The target is a eukaryotic autophagy-related protein.

Target sequence: MNKSSFKQEHDFEKRKAEALKIREKYPDRIPVIVEKAEQSDVPDIDKKKYLVPADLTVGQFVYVVRKRVHLSAEKAIFIFVDNVLPPTGAMMSSIYDEKKDEDGFLYVTYSGENTFGSSMDL

Starting nanobody, numbered sequentially along the chain, as is the target: DVQLQESGGGLVQAGGSLRLSCAASGSSVAGFTMGWWRQAPGKEREFVARIDVLGNTKLADSVKGRFTISIDSAENTLALQMNRLKPEDTAVYYCFAVLDGEYWGQGTQVTVSS

The predicted pose of the binder on its target:
Amino acid sequence: MNKSSFKQEHDFEKRKAEALKIREKYPDRIPVIVEKAEQSDVPDIDKKKYLVPADLTVGQFVYVVRKRVHLSAEKAIFIFVDNVLPPTGAMMSSIYDEKKDEDGFLYVTYSGENTFGSSMDL
Amino acid sequence: DVQLQESGGGLVQAGGSLRLSCAASGSSVAGFTMGWWRQAPGKEREFVARIDVLGNTKLADSVKGRFTISIDSAENTLALQMNRLKPEDTAVYYCFAVLDGEYWGQGTQVTVSS
Repeated sequence: MNKSSFKQEHDFEKRKAEALKIREKYPDRIPVIVEKAEQSDVPDIDKKKYLVPADLTVGQFVYVVRKRVHLSAEKAIFIFVDNVLPPTGAMMSSIYDEKKDEDGFLYVTYSGENTFGSSMDL
Repeated sequence: DVQLQESGGGLVQAGGSLRLSCAASGSSVAGFTMGWWRQAPGKEREFVARIDVLGNTKLADSVKGRFTISIDSAENTLALQMNRLKPEDTAVYYCFAVLDGEYWGQGTQVTVSS
């Protein structure tokens, strides 16, 4: 199931308008939506929308997500864009340019497991 | 959501020092860009300093070399150390934070007498 709760809670035109406002007001930031993978048992994140500095790398953004989720140091966390792990050294702005949704947000999923697809139902 | 509370303002003589603090509550400051703006009487609000999620700082040219910005994640606070204060530094200083939008404190008055 490729449904985002943010997309379900907000219609397309409102999401598009908000992403445009963010880009106009914060030209050095990219609008990112962060949501937990359905079948992961890691803690929920307290905020879904992030105005991410354009020069942050993927690995640096994973560090931010990790801190917001309050994971203990021994627990792993992974982020996915279009169900694929992005390279940790890539700039978030590069991922945004390539993978942003038609509404102007980049959608990111986090999980405690480095698994692809829904067949890992435990 | 996030509430910001400034403290540490007051009256100081030129050449003196003050340390402003901004306590955040309602959320961790992790992931925030935080900083300070100031507004002198009759002037527009102007940028003073910011610190990003990686600890990189930027200061306005008018305060560079005199002010230092820092964040204490354990205490969930932002600080501005102000040295060699000048009368033109007199203003209300506002703490701000950006994560999913902007958050502002109520401001603290800094008055530098000649």

All structures and effects described here were computed by modelling the interface, and none was measured.

The first mutant, V29→I/G31→I/F32→Y, enlarged three CDR1 residues. The nanobody's V29 and F32 had grazed target R68, and its G31 had grazed target V64. The predicted effect was negative. No reliable binding mode emerged, so the contacts could not explain the loss, and the starting design was kept.

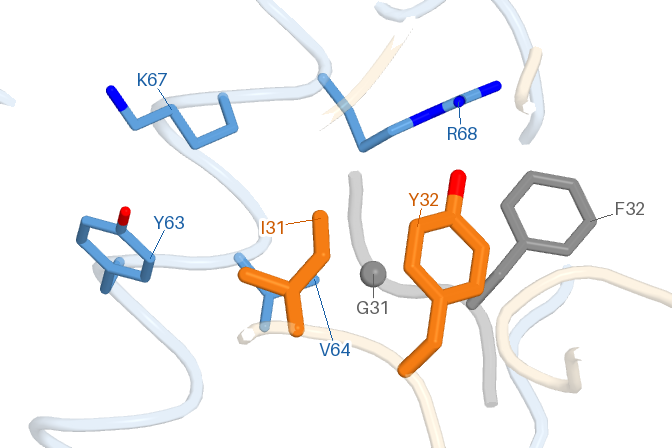
G31→I and F32→Y near target Y63, V64, K67 and R68, with old side chains in gray, new ones in orange and target residues in blue. Here and below, any dashes link polar atoms that lie close in one sampled model; the discussion ignores those that don't recur across predictions.

T33→V/L99→F/G101→N altered CDR1 and CDR3. T33 had hydrogen-bonded to target R29, and G101 had brushed target L51. L99 had rested against target K47 and Y50 while pairing its backbone with that of L51. Predicted affinity decreased, and the nanobody's placement became uncertain. Valine lacks threonine's hydrogen-bonding hydroxyl, but any of the three mutations could have been responsible.

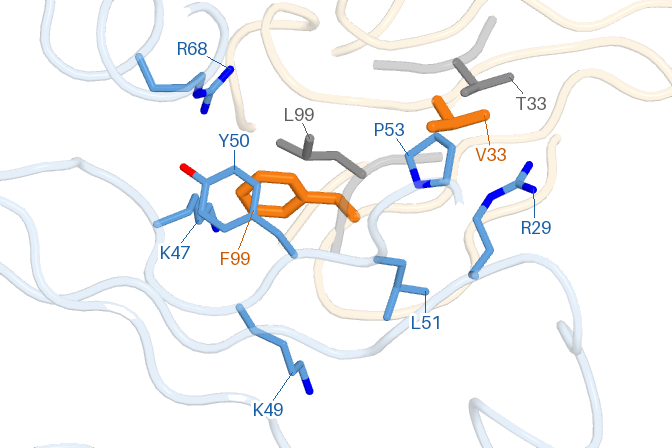
L99→F and T33→V, with target R29, K47, Y50 and L51.

S28→Y/F32→Y/L54→H changed two CDR1 residues beside target R68, which S28 had bound through a backbone hydrogen bond. It also replaced a CDR2 leucine lying against target L56 and Q60. The modelled interface deteriorated sharply, leaving no dependable structure from which to assign a cause.

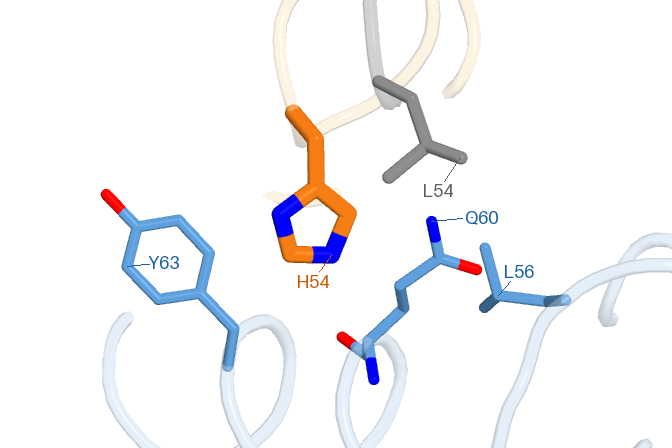
L54→H beside target L56, Q60 and Y63.

L54→K changed only that leucine next to target L56 and Q60. The mutation was predicted to be deleterious. Although the complex could not be modelled with confidence, a charged side chain plausibly suited the neighborhood of target L56 less well than a nonpolar one.

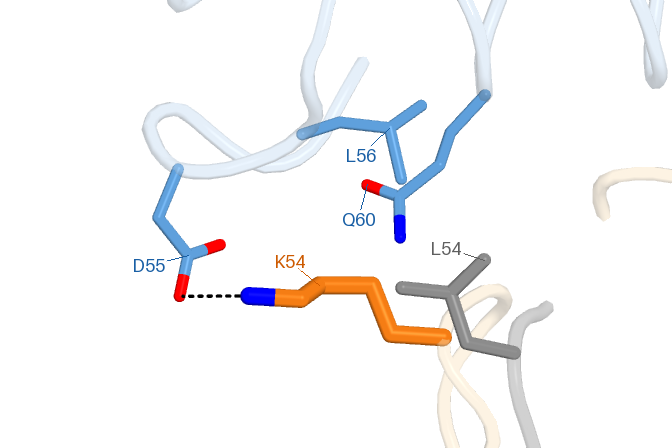
L54→K with target D55, L56 and Q60.

S28→Y/Y103→G combined a tyrosine at the backbone contact with target R68 and the removal of a CDR3 ring that had skimmed target K47. Predicted binding was much weaker, with no clear docking arrangement. Both large losses so far included S28→Y, but neither isolated it.

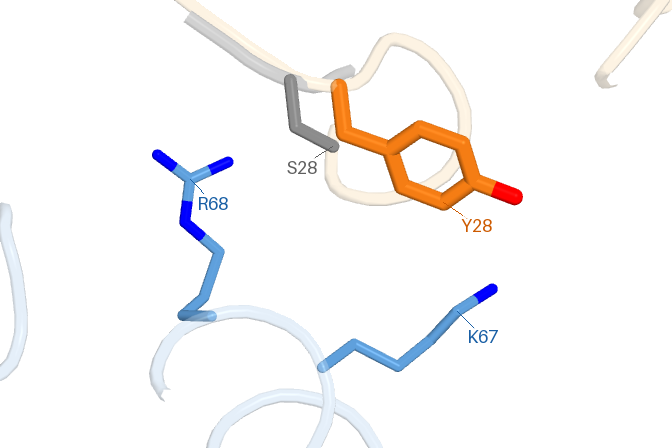
S28→Y near target K67 and R68, with the mutant laid onto the earlier design's pose.

D100→S/E102→K removed two acidic groups from CDR3. D100 had formed a salt bridge with target K47 and touched K49, while E102 had bridged to target K25 and hydrogen-bonded to Y26. Predicted affinity fell steeply. The pose was unreliable, but trading two negative charges for a positive one was probably unfavorable among these lysines.

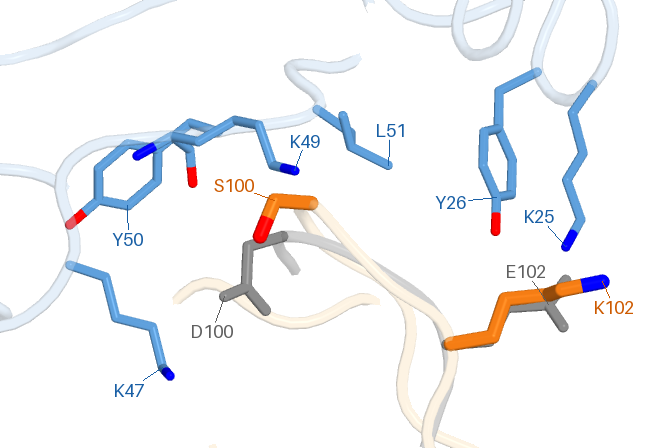
D100→S and E102→K near target K25, Y26, K47 and K49, overlaid on the earlier design's pose.

S28→L put a hydrophobic residue where the serine had made its backbone hydrogen bond to target R68. It was predicted to be neutral, and the starting design remained in place. The leucine hardly reached R68, and the nanobody's A30 lost its contacts with target K67 and R68. Meanwhile, the nanobody's F32 settled against target Y50, L51 and V52, which may have compensated.

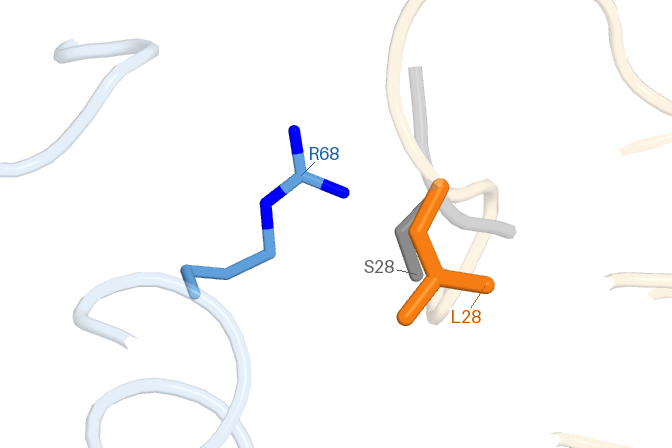
S28→L beside target R68.

V29→T/G101→Y replaced two residues with only marginal contacts, to target R68 and L51 respectively. The modelled interface improved, making this the best design so far. T29 had no lasting contact, but Y101 lay against target K49 and hydrogen-bonded to it, as tyrosine's ring and hydroxyl allow. The nanobody's S28 also gained a hydrogen bond to target R68. Either mutation could have supplied the benefit.

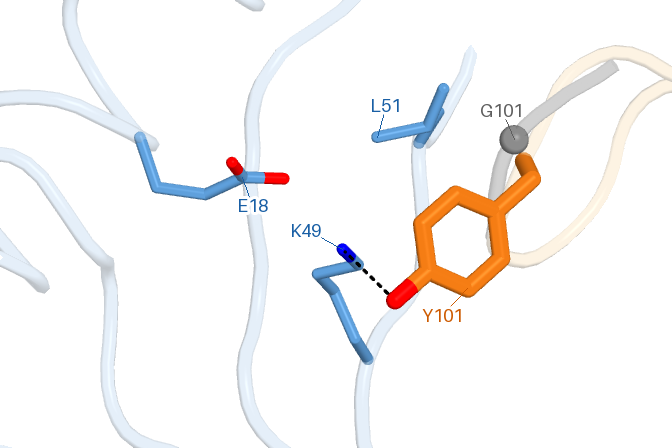
G101→Y with target E18, K49 and L51.

On that background, T33→E/N56→S changed the hydrogen-bond partner of target R29 and a CDR2 residue with no persistent contact. Predicted affinity increased, and both mutations were carried forward. E33 formed a salt bridge with R29, whereas S56 still had no regular partner. The new charge pair was the likelier explanation, although it was not tested alone.

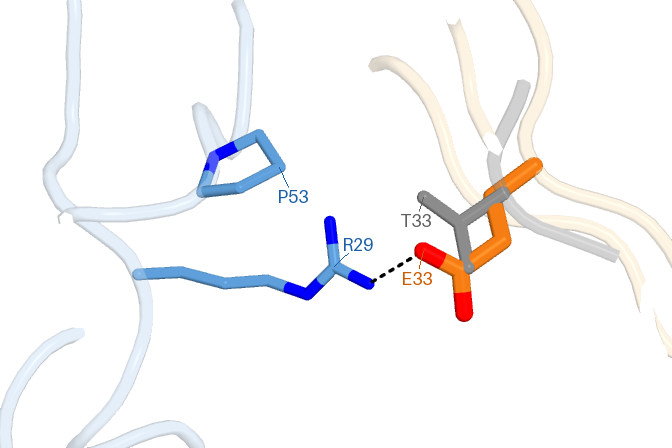
T33→E beside target R29 and P53.

D100→S, now by itself, removed the CDR3 carboxylate paired with target K47. The predicted effect was strongly negative. Serine hydrogen-bonded to the backbone of target K49, but the salt bridge was gone, as were a bond from the nanobody's S28 to target R68 and the contact of its L54 with target L56. A neutral hydrogen bond was apparently a poor substitute for the charge pair.

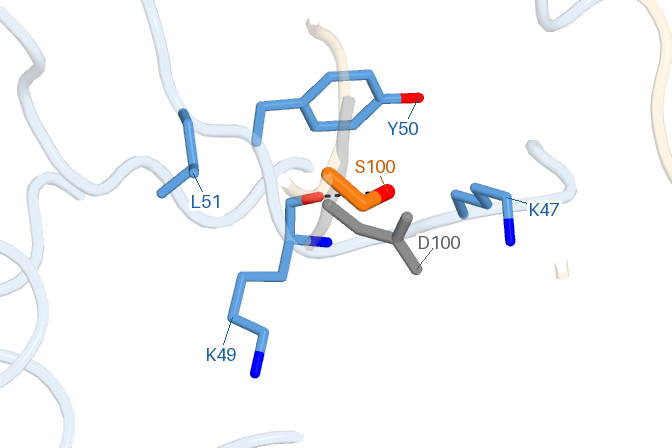
D100→S with target K47, K49, Y50 and L51.

D52→Y placed an aromatic ring at a CDR2 position that had made no consistent contact. Predicted binding was stronger, and this became the best design so far. Y52 lay across target P53, D55 and L56 and hydrogen-bonded to D55. The nanobody's F32 gained contacts with target Y50, L51 and V52, while its S28 let go of target R68. Tyrosine probably helped by covering nonpolar surface and offering a hydrogen-bond donor to an acid that aspartate would tend to repel.

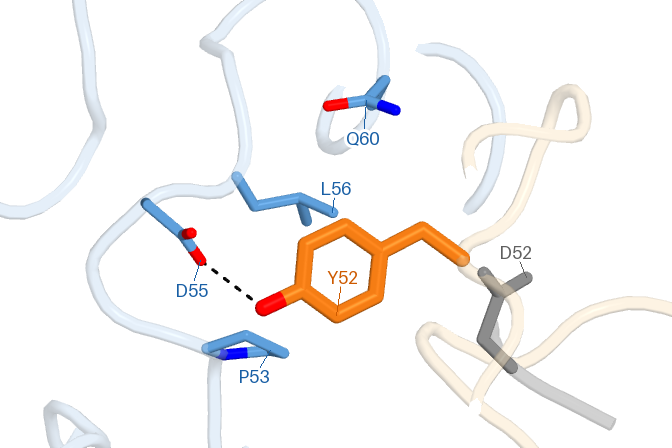
D52→Y with target P53, D55, L56 and Q60.

G31→L/F96→L/Y101→G changed three peripheral residues. G31 had been just within reach of target V64, and F96 of target R29. Y101 by then only brushed target L51. The combination was predicted to be beneficial and became the best design so far. All three replacements kept the same faint contacts, so the interface offered no explanation for the gain. It did suggest that the tyrosine at 101 was dispensable in this background.

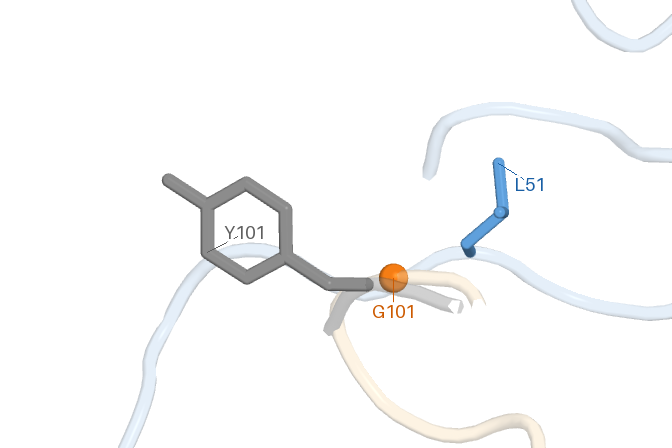
Y101→G near target L51.

V98→Y enlarged a CDR3 residue that had leaned on target R29. Predicted affinity decreased. The tyrosine reached target Y26 and L51 as well as R29, and the nanobody's D1 gained a salt bridge to target K47. However, its R50, S56 and E102 lost their polar links to target D55, Q60 and R29, respectively. The bulky ring may have shifted the nanobody at a cost greater than the added contacts repaid.

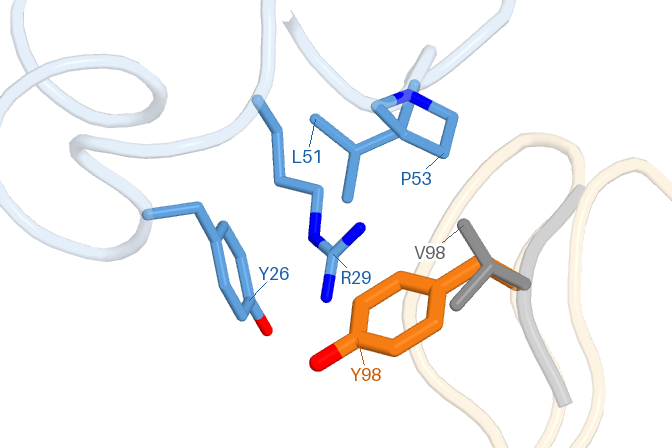
V98→Y among target Y26, R29, L51 and P53.

A30→S/S56→T made two small changes. A30 had sat against target V64 and K67, and S56 had been hydrogen-bonded to target Q60. Predicted binding was essentially unchanged, and neither mutation was kept. S30 retained only the K67 contact, while T56 preserved the bond to Q60, presumably because it also carries a hydroxyl.

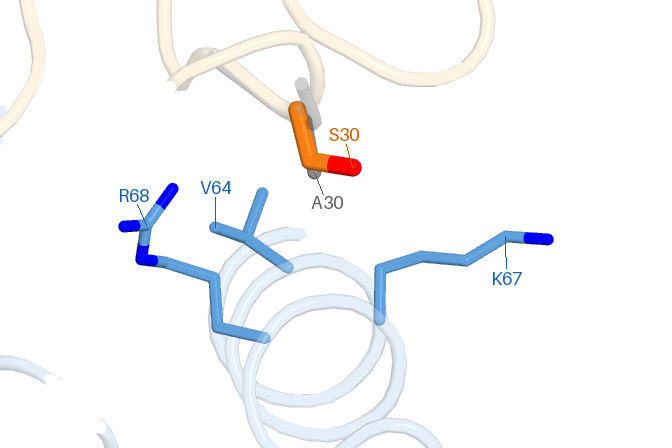
A30→S near target V64, K67 and R68.

A30→D/E33→Q/E102→N added an acid at the contact with target V64 and K67 and neutralized two glutamates, both then salt-bridged to target R29. The modelled interface deteriorated. D30 touched K67 without forming a salt bridge, Q33 lay against target P53, and N102 only hydrogen-bonded to R29. Losing both charge pairs with the arginine was a plausible cause, though the three mutations could not be separated.

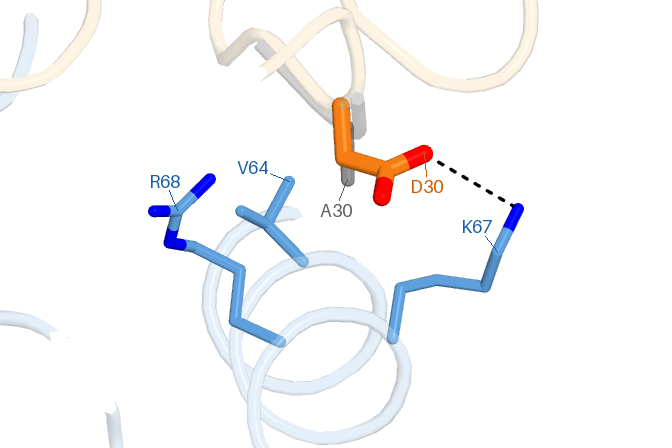
A30→D beside target V64, K67 and R68.

Y52→T shortened the CDR2 side chain that had covered target P53, D55 and L56 and hydrogen-bonded to D55. It was predicted to be highly deleterious. Threonine reached only L56, and the nanobody's S56 lost its bond to target Q60. Since threonine, like tyrosine, is uncharged, the earlier gain at this position probably required the ring's reach as well as any relief from repulsion.

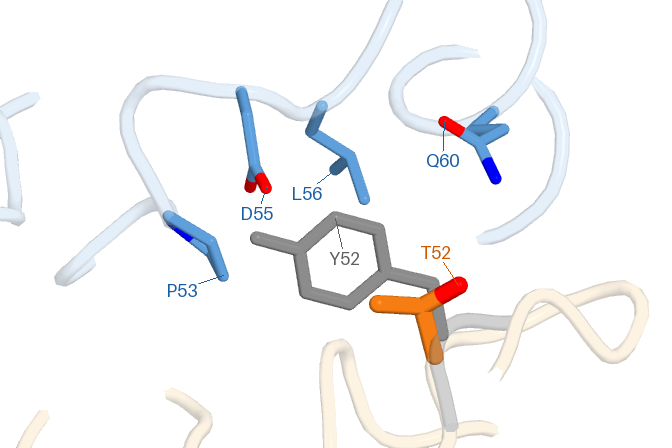
Y52→T with target P53, D55, L56 and Q60.

F32→M/L99→I exchanged two hydrophobic residues for others. F32 had nestled among target Y50, L51, V52, P53, L56, F61 and V64. L99 had touched target Y50 and R68 and paired its backbone with L51. Predicted binding was weaker. M32 lost touch with L51, while I99 kept all of leucine's partners. Flexible methionine may have filled the site less well than a flat ring, but a cost from isoleucine's branching could not be excluded.

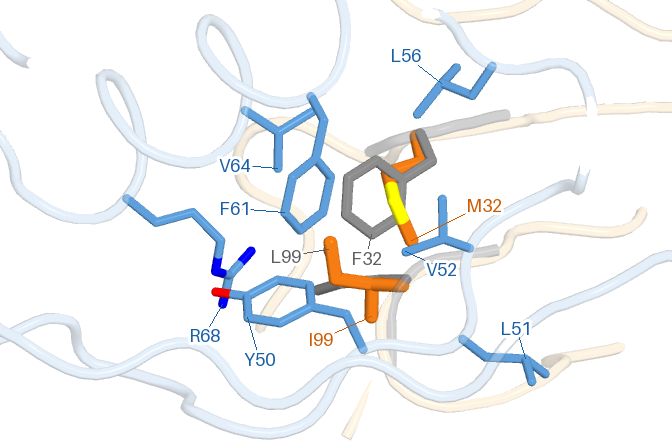
F32→M and L99→I with target Y50, L51, V52, L56, F61, V64 and R68.

L99→D introduced a charge where leucine had lain against target Y50 and R68. The predicted effect was negative. Aspartate kept the backbone bond to target L51 and formed salt bridges with K47 and R68, but it gave up the Y50 contact, and the nanobody's F32 lost target L51. Even between two basic residues, nonpolar contact seemed to be worth more here than charge pairing.

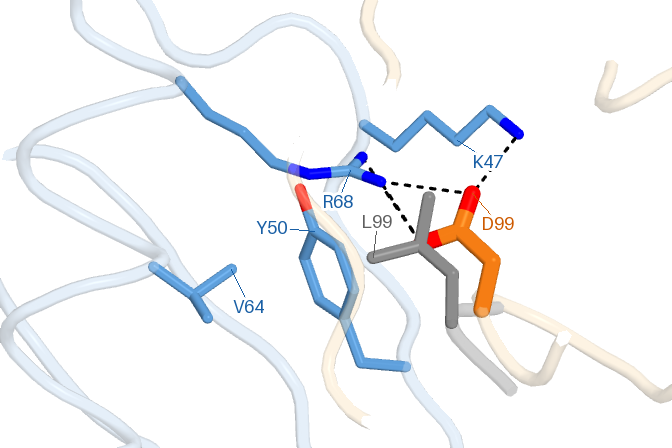
L99→D among target K47, Y50, V64 and R68.

The best design overall carried V29→T/G31→L/T33→E/D52→Y/N56→S/F96→L, with position 101 back to glycine. Its interface was modelled with confidence, and its predicted binding was far stronger than that of the starting nanobody.

Final sequence: DVQLQESGGGLVQAGGSLRLSCAASGSSTALFEMGWWRQAPGKEREFVARIYVLGSTKLADSVKGRFTISIDSAENTLALQMNRLKPEDTAVYYCLAVLDGEYWGQGTQVTVSS

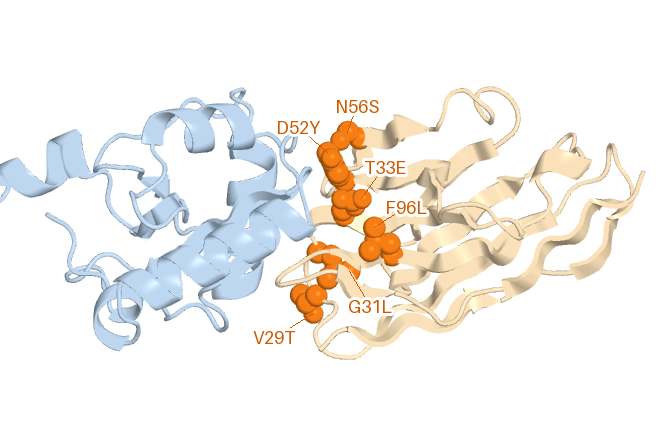
The final complex, with the target in pale blue, the nanobody in pale orange and side chains that differ from the start as orange spheres.

For this target, the predictions favor a hydrophobic center with well-placed charges around it. In the nanobody, that means phenylalanine at 32 against the patch around target V52, F61 and V64, and leucine at 99 against target Y50, with its backbone bonded to L51. CDR2 does best with tyrosine at 52, spanning target P53, D55 and L56, and a nonpolar residue at 54 near target Q60 and Y63. Around these, the models favor aspartate at 100 for target K47 and, on less direct evidence, glutamates at 33 and 102 for target R29. They argue against neutralizing those acids, shrinking residue 52, putting a bulky ring at 98, or placing lysine at 54 or aspartate at 99.